Engineer: The target is a carrier domain-containing protein from Streptomyces sp. ERV7, possibly just one domain of it: MLTPTEASLAVIWTSVLGTPVESPDTDFFDSGGDSFLATKVVVTVRQQWRIEVAVDLLLENTTLRELAWQIDEFTSSEPVE

The starting design is an 85-residue minibinder: RRRRLRRRLRLRRRLRRSRNRIVRRAFRALENARLQALQEIVDENLPNADDPEVRRRANREIEIILAVFEAIIESFAERVAPYLQ

Here is the predicted structure of the unmutated complex.
């Protein structure tokens, strides 16, 4: 089952990729993602979770599960501003 | 290939979390500039992004920006290395 962050991220990926994203093991780039769409995702993630992530985060964490886990790590570690 | 990416990501994380406040500030500004450049490419091409040629050109431009900033970040890291210790 999807965690809350995975569920929220799946909505974003579904909108950006144009196909339903339902599995935590879904790989962004295997599902039709590219650098253009990855940039859209990262901008949205920064706004929605109010975290300072770079596009690199998605490039290294390409599955829904991996990226959601990184988002949770960022929000739980309270960024220094 | 993936190893190089992971190594670069660890370096960027180290710079982003440097205990040196000025290095952190400078690196954050660099990362924000990169994202802004990428976002501008996306925003400029979004109305026509369904066109495969528009999408290919935008992706090529994004790849150029990523490559340029990769070189800049590596040079930045070399320049600030004395202040990380």
């Amino acid at each position: 089952m999807l965690t809350p962050t995975e569920a929220s991220l799946a909505v974003i990926w579904t909108s950006v990729l144009g196909t339903p994203v339902e599995s935590p093991d879904t790989d962004f780039f295997d599902s039709g993602g590219d650098s253009f769409l990855a940039t859209k995702v990262v901008v949205t993630v920064r706004q929605q979770w109010r975290i300072e992530v770079a596009v690199d985060l998605l490039l290294e964490n390409t599955t829904l599960r991996e990226l959601a886990w990184q988002i949770d790590e960022f929000t739980s570690s309270e960024p220094v501003e | 290939r993936r190893r190089r990416l992971r190594r670069r990501l660890r370096l960027r994380r180290r710079l982003r979390r440097s205990r040196n406040r000025i290095v952190r500030r400078a690196f954050r500004a660099l990362e924000n500039a990169r994202l802004q450049a990428l976002q501008e490419i996306v925003d400029e091409n979004l109305p026509n992004a369904d066109d495969p040629e528009v999408r290919r050109r935008a992706n090529r431009e994004i790849e150029i920006i990523l490559a340029v900033f990769e070189a800049i970040i590596e040079s930045f890291a070399e320049r600030v290395a004395p202040y990380l210790q």

What does the site look like?

Analyst: The target's helices present hydrophobic side chains, including Phe36, Val43, Val55 and Leu59, among polar Ser35 and Thr39, basic Lys40 and Arg46, and acidic Asp56 and Glu60. Its loops add Asp34, Glu52 and Ala54. The binder meets this surface with three helices. All structures and outcomes here are computed predictions, untested by experiment.

Engineer: The starting sequence is our working design. How does predicted affinity change with the binder mutations Leu30Ile and Gln39Leu?

Analyst: It holds about steady, so neither is kept. On helix 2, position 30 has no steady target contact with either residue. Leu39 packs against the target's Val43 as glutamine does, so the more hydrophobic side chain finds no new partner.

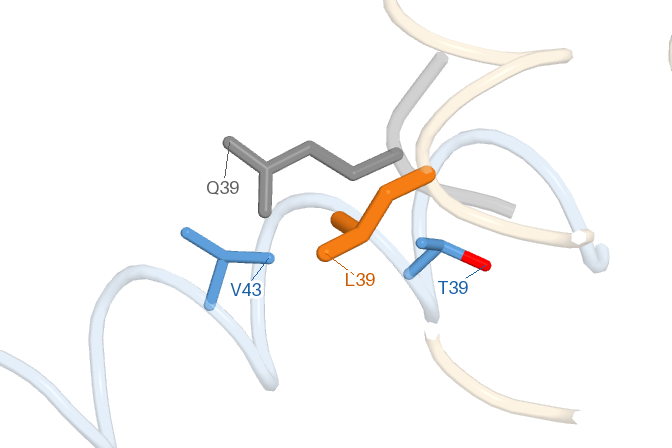
Gln39Leu beside the target's Thr39 and Val43, with the old side chain gray, the new one orange and target residues blue. Dashes in these pictures mark polar contacts in a single prediction; the text follows the consensus of the predictions, so the two can differ.

Engineer: Do Leu35Val and Leu46Glu together loosen the binder's hold?

Analyst: No, the predicted hold becomes firmer, and this mutant becomes the working design. Both sit on helix 2. Val35 keeps leucine's packing against the target's Arg46. Leu46 lies against the target's Phe36 and Lys40, whereas Glu46 forms a salt bridge with that lysine. Charge pairing is a plausible reason for the gain, though neither mutation is seen alone.

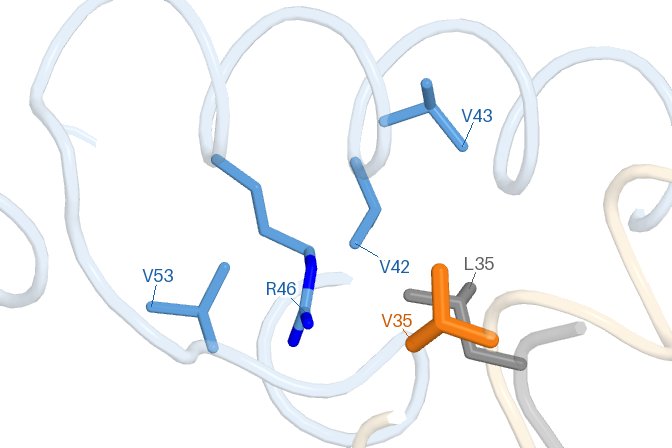
Leu35Val with the target's Val42, Val43, Arg46 and Val53.

Engineer: Is the Arg8Ser mutant a poorer binder than the working design?

Analyst: No, it is predicted to be about equivalent, and Arg8 stays. Neither side chain at this helix 1 position makes steady target contact here, which may be why the charge is dispensable.

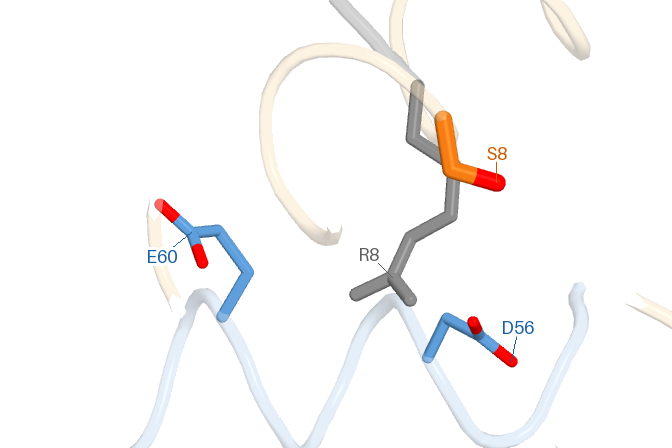
Arg8Ser with the target's Asp56 and Glu60.

Engineer: What do Ile41Asp and Asn45His do to complex formation?

Analyst: They are predicted to leave it essentially unaffected, and are not adopted. On helix 2, Ile41 and Asn45 only graze the target's Phe36. His45 does likewise, and Asp41 has no steady contact, so both positions appear peripheral.

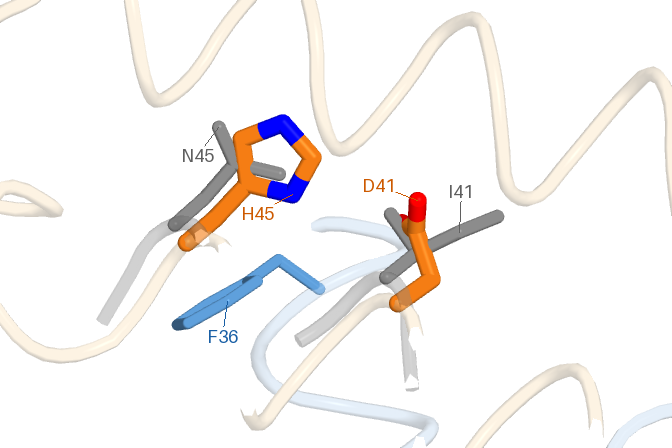
Asn45His and Ile41Asp near the target's Phe36.

Engineer: Describe the change in affinity with Asn32Asp and Arg55Ile.

Analyst: Predicted affinity falls, so both are dropped. On helix 2, Asp32 turns asparagine's hydrogen bond to the target's Arg46 into a salt bridge, but puts negative charge near the target's Glu52. On helix 3, Ile55 still packs against the target's Phe36 but cannot replace arginine's salt bridge to the target's Asp34. Either the repulsion or the lost pairing could be responsible.

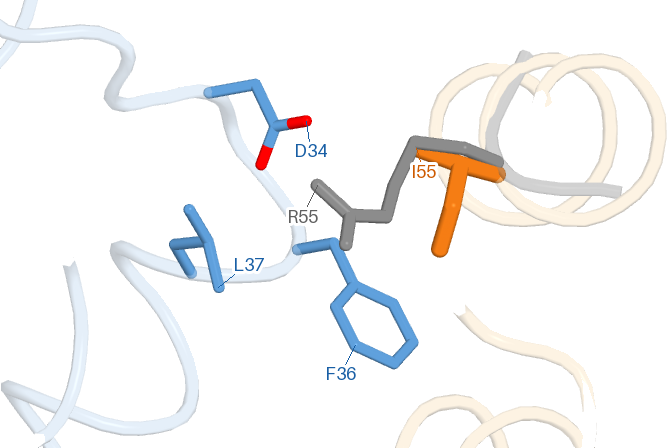
Arg55Ile with the target's Asp34, Phe36 and Leu37.

Engineer: Does Arg34Asp reduce the hold on the target?

Analyst: Yes, the predicted hold is greatly reduced, and Arg34 stays. This helix 2 arginine forms a salt bridge with the target's Asp56. The mutant cannot be placed reliably on the target, so its contacts are unknown, but reversing the charge presumably turns attraction into repulsion.

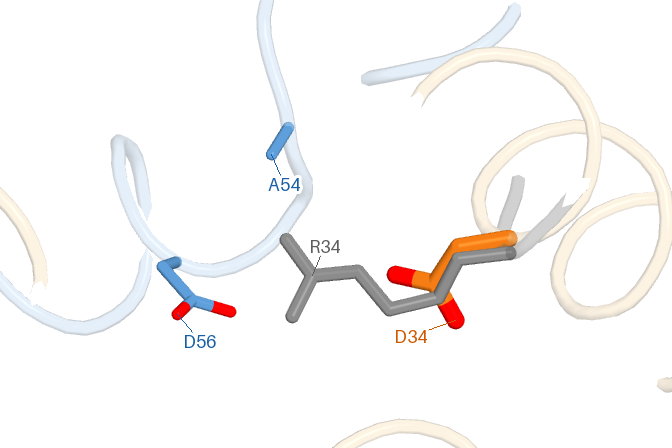
Arg34Asp laid onto the earlier design's pose, with the target's Ala54 and Asp56.

Engineer: Does Glu31Ser make a poorer binder?

Analyst: No, a comparable one in the prediction, and the working design stands. Glu31, on helix 2, brushes the target's Glu52 and Ala54, while serine brushes the target's Arg46 and Glu52. One marginal set of contacts replaces another.

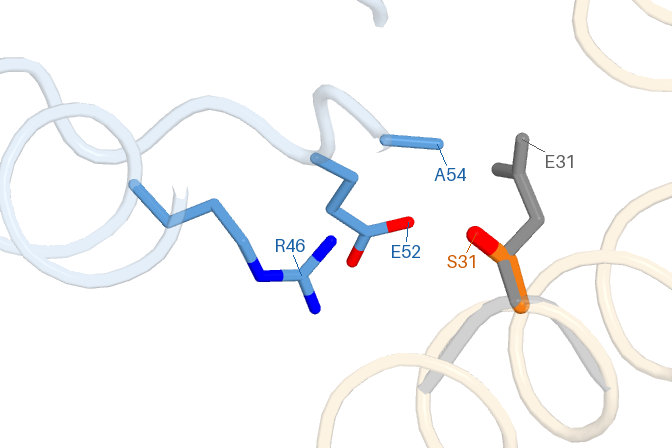
Glu31Ser with the target's Arg46, Glu52 and Ala54.

Engineer: Predict the effect of Leu38Ala on complex formation.

Analyst: It is predicted to be strongly favoured, and Ala38 enters the working design. Leu38, on helix 2, packs against the target's Val55, whereas alanine only just reaches the target's Thr39. Yet contacts appear elsewhere: the binder's Leu5 meets the target's Leu59, and the binder's Arg12 and Glu31 meet the target's Ala54. Removing bulk may let the helices settle closer.

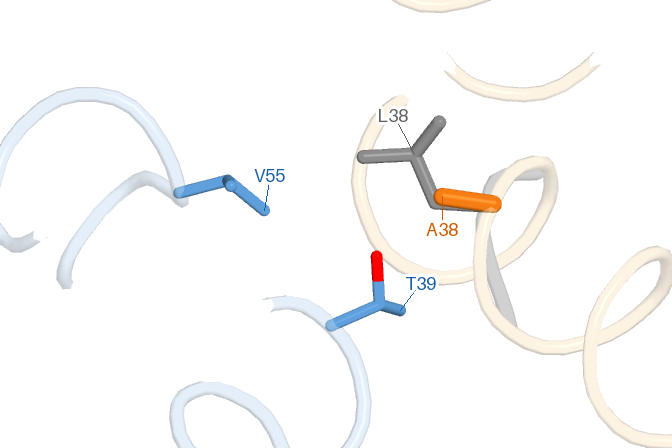
Leu38Ala with the target's Thr39 and Val55.

Engineer: What happens to affinity with Glu31Thr?

Analyst: Predicted affinity falls, so Glu31 remains. Both side chains pack against the target's Ala54, and the binder's Asn32 gains a hydrogen bond to the target's Glu52. On helix 1, however, Leu5 loses the target's Leu59, and Arg6 loses its salt bridge to the target's Glu60. Threonine branches close to the backbone and suits helices less well, so it may shift the binder's fit.

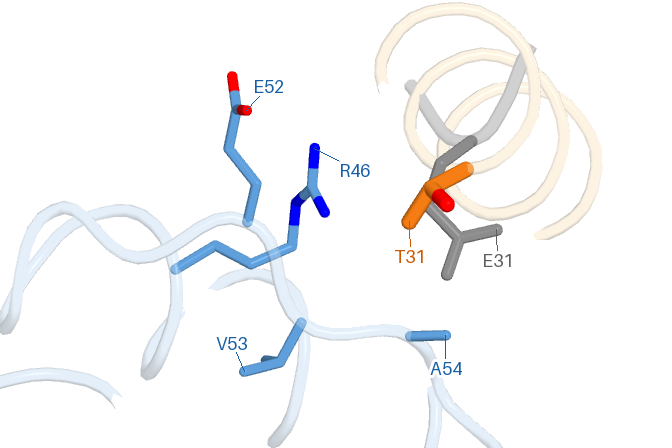
Glu31Thr with the target's Arg46, Glu52, Val53 and Ala54.

Engineer: Does Leu5Gly weaken the hold?

Analyst: No, the predicted hold is about the same, and the mutation is not kept. Leu5, on helix 1, rests against the target's Asp56, Leu59 and Glu60. Glycine scarcely touches that glutamate, and the binder's Arg6 loses its salt bridge to it. The contacts don't explain why this costs so little.

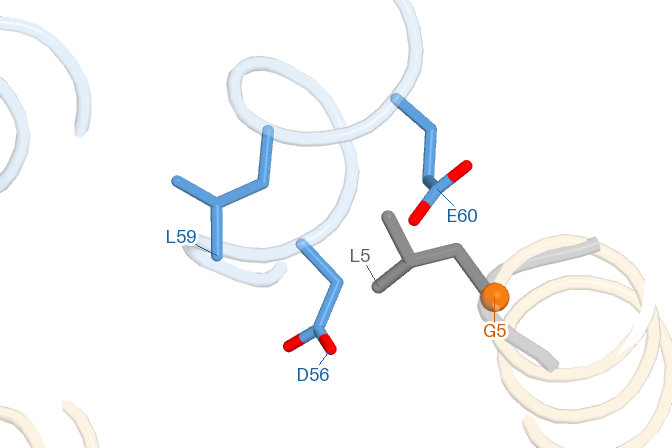
Leu5Gly with the target's Asp56, Leu59 and Glu60.

Engineer: Is the Ala38Ile mutant a poorer binder?

Analyst: Yes, it is predicted to be far poorer, so alanine stays. Isoleucine packs against the target's Thr39 and Val55, which alanine hardly reaches, but helix 1 loses packing against the target's Ala54, Asp56 and Leu59. Leucine and isoleucine both fare much worse than alanine here, suggesting that bulk props the interface apart. Extra contact at one residue can cost contact elsewhere.

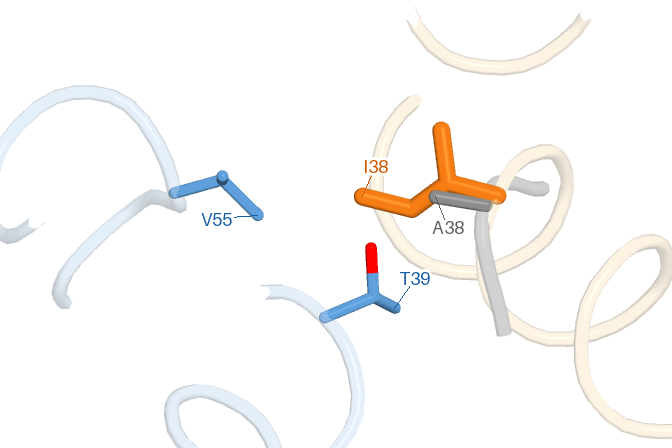
Ala38Ile with the target's Thr39 and Val55.

Engineer: How do Arg12Lys and Arg55Met affect complex formation?

Analyst: It is predicted to be disfavoured, and both arginines stay. On helix 1, Lys12 keeps the salt bridge to the target's Asp56 but loses packing against the target's Ala54. Met55 keeps contact with the target's Phe36 but loses the bridge to the target's Asp34, as isoleucine does. That recurring loss suggests the charge matters, although both mutants carry a second mutation.

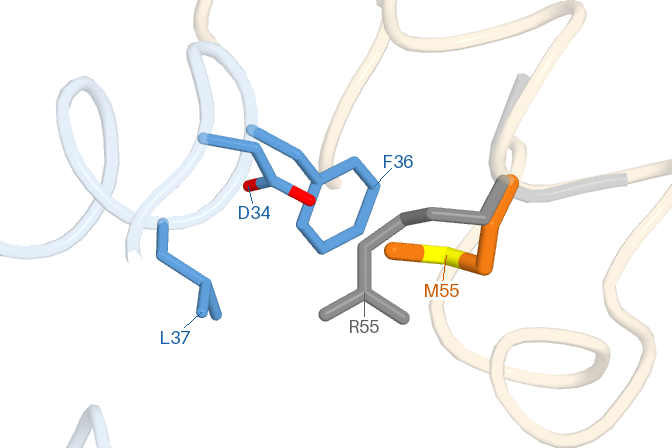
Arg55Met with the target's Asp34, Phe36 and Leu37.

Engineer: Describe the change in affinity when Glu31Thr is paired with Phe69Tyr.

Analyst: Predicted affinity falls sharply, and neither is kept. Thr31 retains contact with the target's Ala54, but the binder's Arg12 loses it, and the binder's Arg6 no longer packs against the target's Glu60. Position 69, on helix 3, has no steady target contact with either ring, so the contacts leave tyrosine's role unclear.

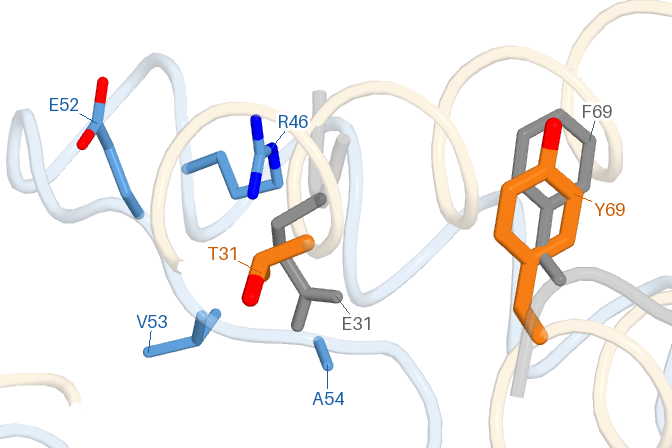
Glu31Thr and Phe69Tyr, with the target's Arg46, Glu52, Val53 and Ala54.

Engineer: Do Ala37Leu and Gln39Leu reduce the hold?

Analyst: Yes, the predicted hold is much weaker, so both are dropped. Leu39 packs against the target's Val43, like glutamine, and position 37 on helix 2 has no steady target contact before or after. Helix 1 nevertheless loses packing against the target's Ala54, Leu59 and Glu60. Since Gln39Leu is tolerated in the earlier mutant, Leu37 may be crowding the binder's own helices, but that is unproven.

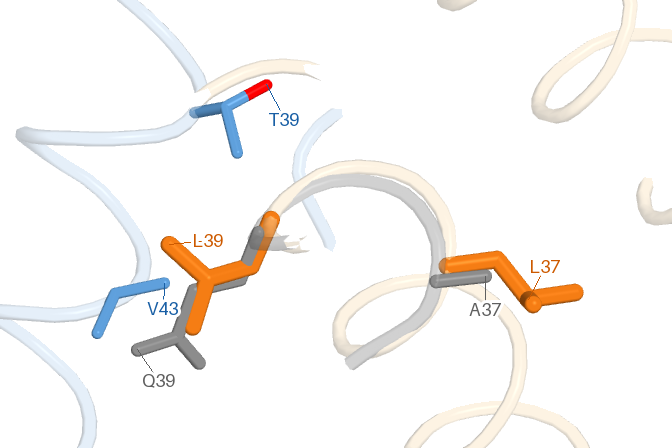
Gln39Leu and Ala37Leu, with the target's Thr39 and Val43.

Engineer: Is the mutant with Leu5Ile and Ala67Asp a poorer binder?

Analyst: No, it is predicted to bind better and becomes the working design. Ile5 packs against the same target residues as leucine: Asp56, Leu59 and Glu60. Position 67, on helix 3, has no steady target contact either way, and the binder's Arg12 actually loses its salt bridge to the target's Asp56. The contacts neither explain the gain nor single out a mutation.

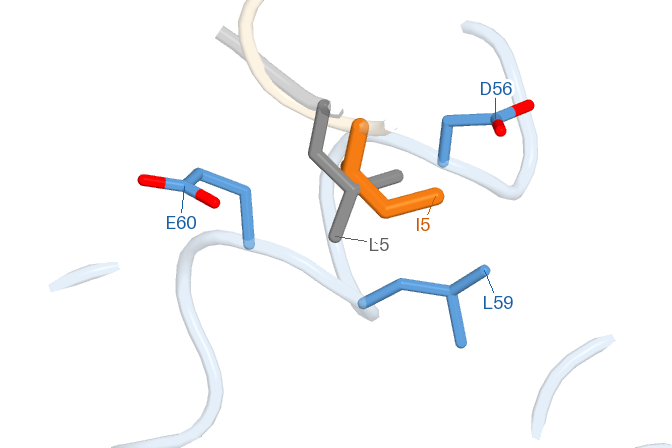
Leu5Ile with the target's Asp56, Leu59 and Glu60.

Engineer: Predict the outcome of Asn32Phe and Ile62Ala for complex formation.

Analyst: It is predicted to be strongly disfavoured, and neither is adopted. Asn32 hydrogen-bonds to the target's Arg46, which phenylalanine's side chain cannot do in the same way. Ile62, on helix 3, covers the target's Ser35 and Phe36, where alanine would probably leave a gap. No dependable bound arrangement emerges, so these reasons remain inferences.

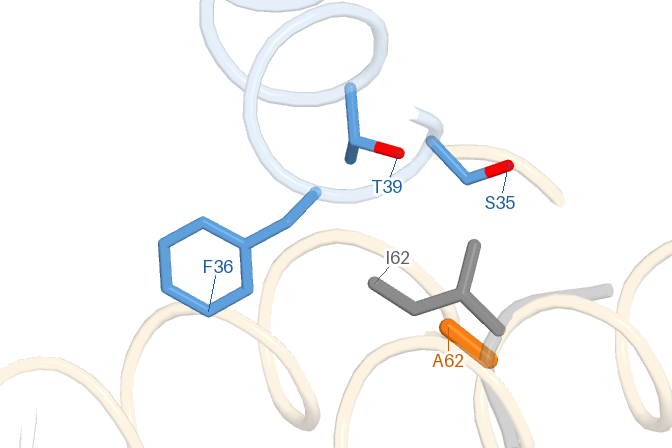
Ile62Ala laid onto the earlier design's pose, with the target's Ser35, Phe36 and Thr39.

Engineer: How does affinity respond to Glu31Thr with Glu63Ala?

Analyst: Predicted affinity drops steeply, leaving the working design unchanged. Thr31 only skims the target's Ala54, where glutamate packs. On helix 3, Ala63 gives up glutamate's packing and hydrogen bond with the target's Ser35. Around the target's Asp56, the binder's Arg12 regains its salt bridge, but Arg8 loses one and Ile5 loses packing. Threonine is already unfavourable alone, so the cost of Ala63 is uncertain.

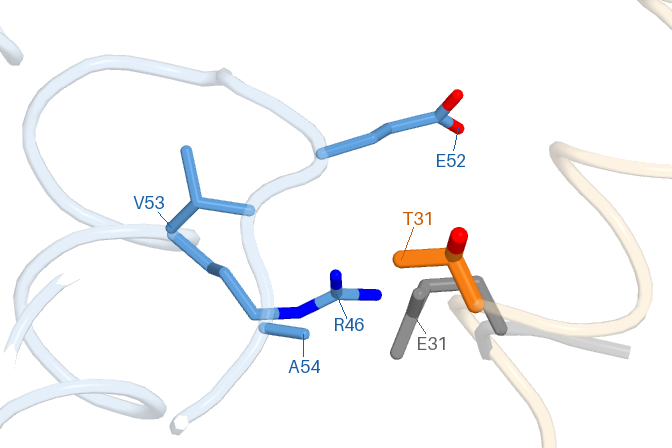
Glu31Thr with the target's Arg46, Glu52, Val53 and Ala54.

Engineer: Does Leu9Glu loosen the hold?

Analyst: Yes, the predicted hold is reduced, and Leu9 stays. This helix 1 leucine packs against the target's Asp56, Leu57 and Glu60. Glutamate makes no steady contact, and the binder's Ile5 and Arg6 also lose packing. A negative charge probably sits badly beside two target carboxylates.

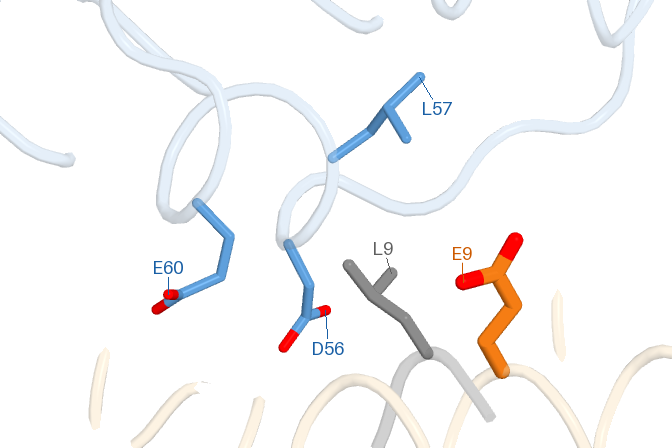
Leu9Glu with the target's Asp56, Leu57 and Glu60.

Engineer: Which design comes out best overall?

Analyst: The one carrying Leu5Ile, Leu35Val, Leu38Ala, Leu46Glu and Ala67Asp. It is predicted to bind far better than the start, with a confidently modelled interface: RRRRIRRRLRLRRRLRRSRNRIVRRAFRALENARVQAAQEIVDENEPNADDPEVRRRANREIEIILDVFEAIIESFAERVAPYLQ

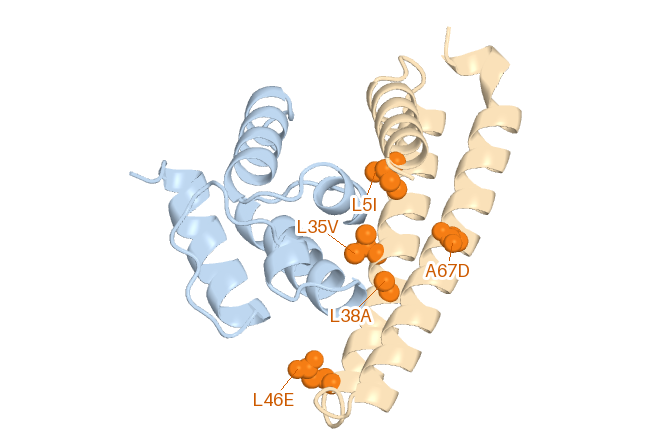
The final complex, with the target pale blue, the binder pale orange and side chains that differ from the start as orange spheres.

Engineer: What does this target want from a binder?

Analyst: The predictions favour complementary charges around a close fit. The clearest preferences in the binder are a small residue at 38, Arg34 facing the target's Asp56, and hydrophobic Leu9 against the target's Leu57 and its acidic neighbours.

The binder's Val42, Ala58 and Ile62 supply nonpolar cover for the target's Phe36. Around that ring, the predictions favour designs pairing binder Arg55 with target Asp34, binder Glu46 with target Lys40, and binder Glu63 with target Ser35. Farther along, binder Asn32 hydrogen-bonds to target Arg46. The evidence for these positions is less direct, coming from modelled contacts and paired mutations.

The predictions argue against bulk at binder position 38, acidic residues at 9 or 34, threonine at 31 and, more tentatively, losing the positive charge at 55 or enlarging Ala37.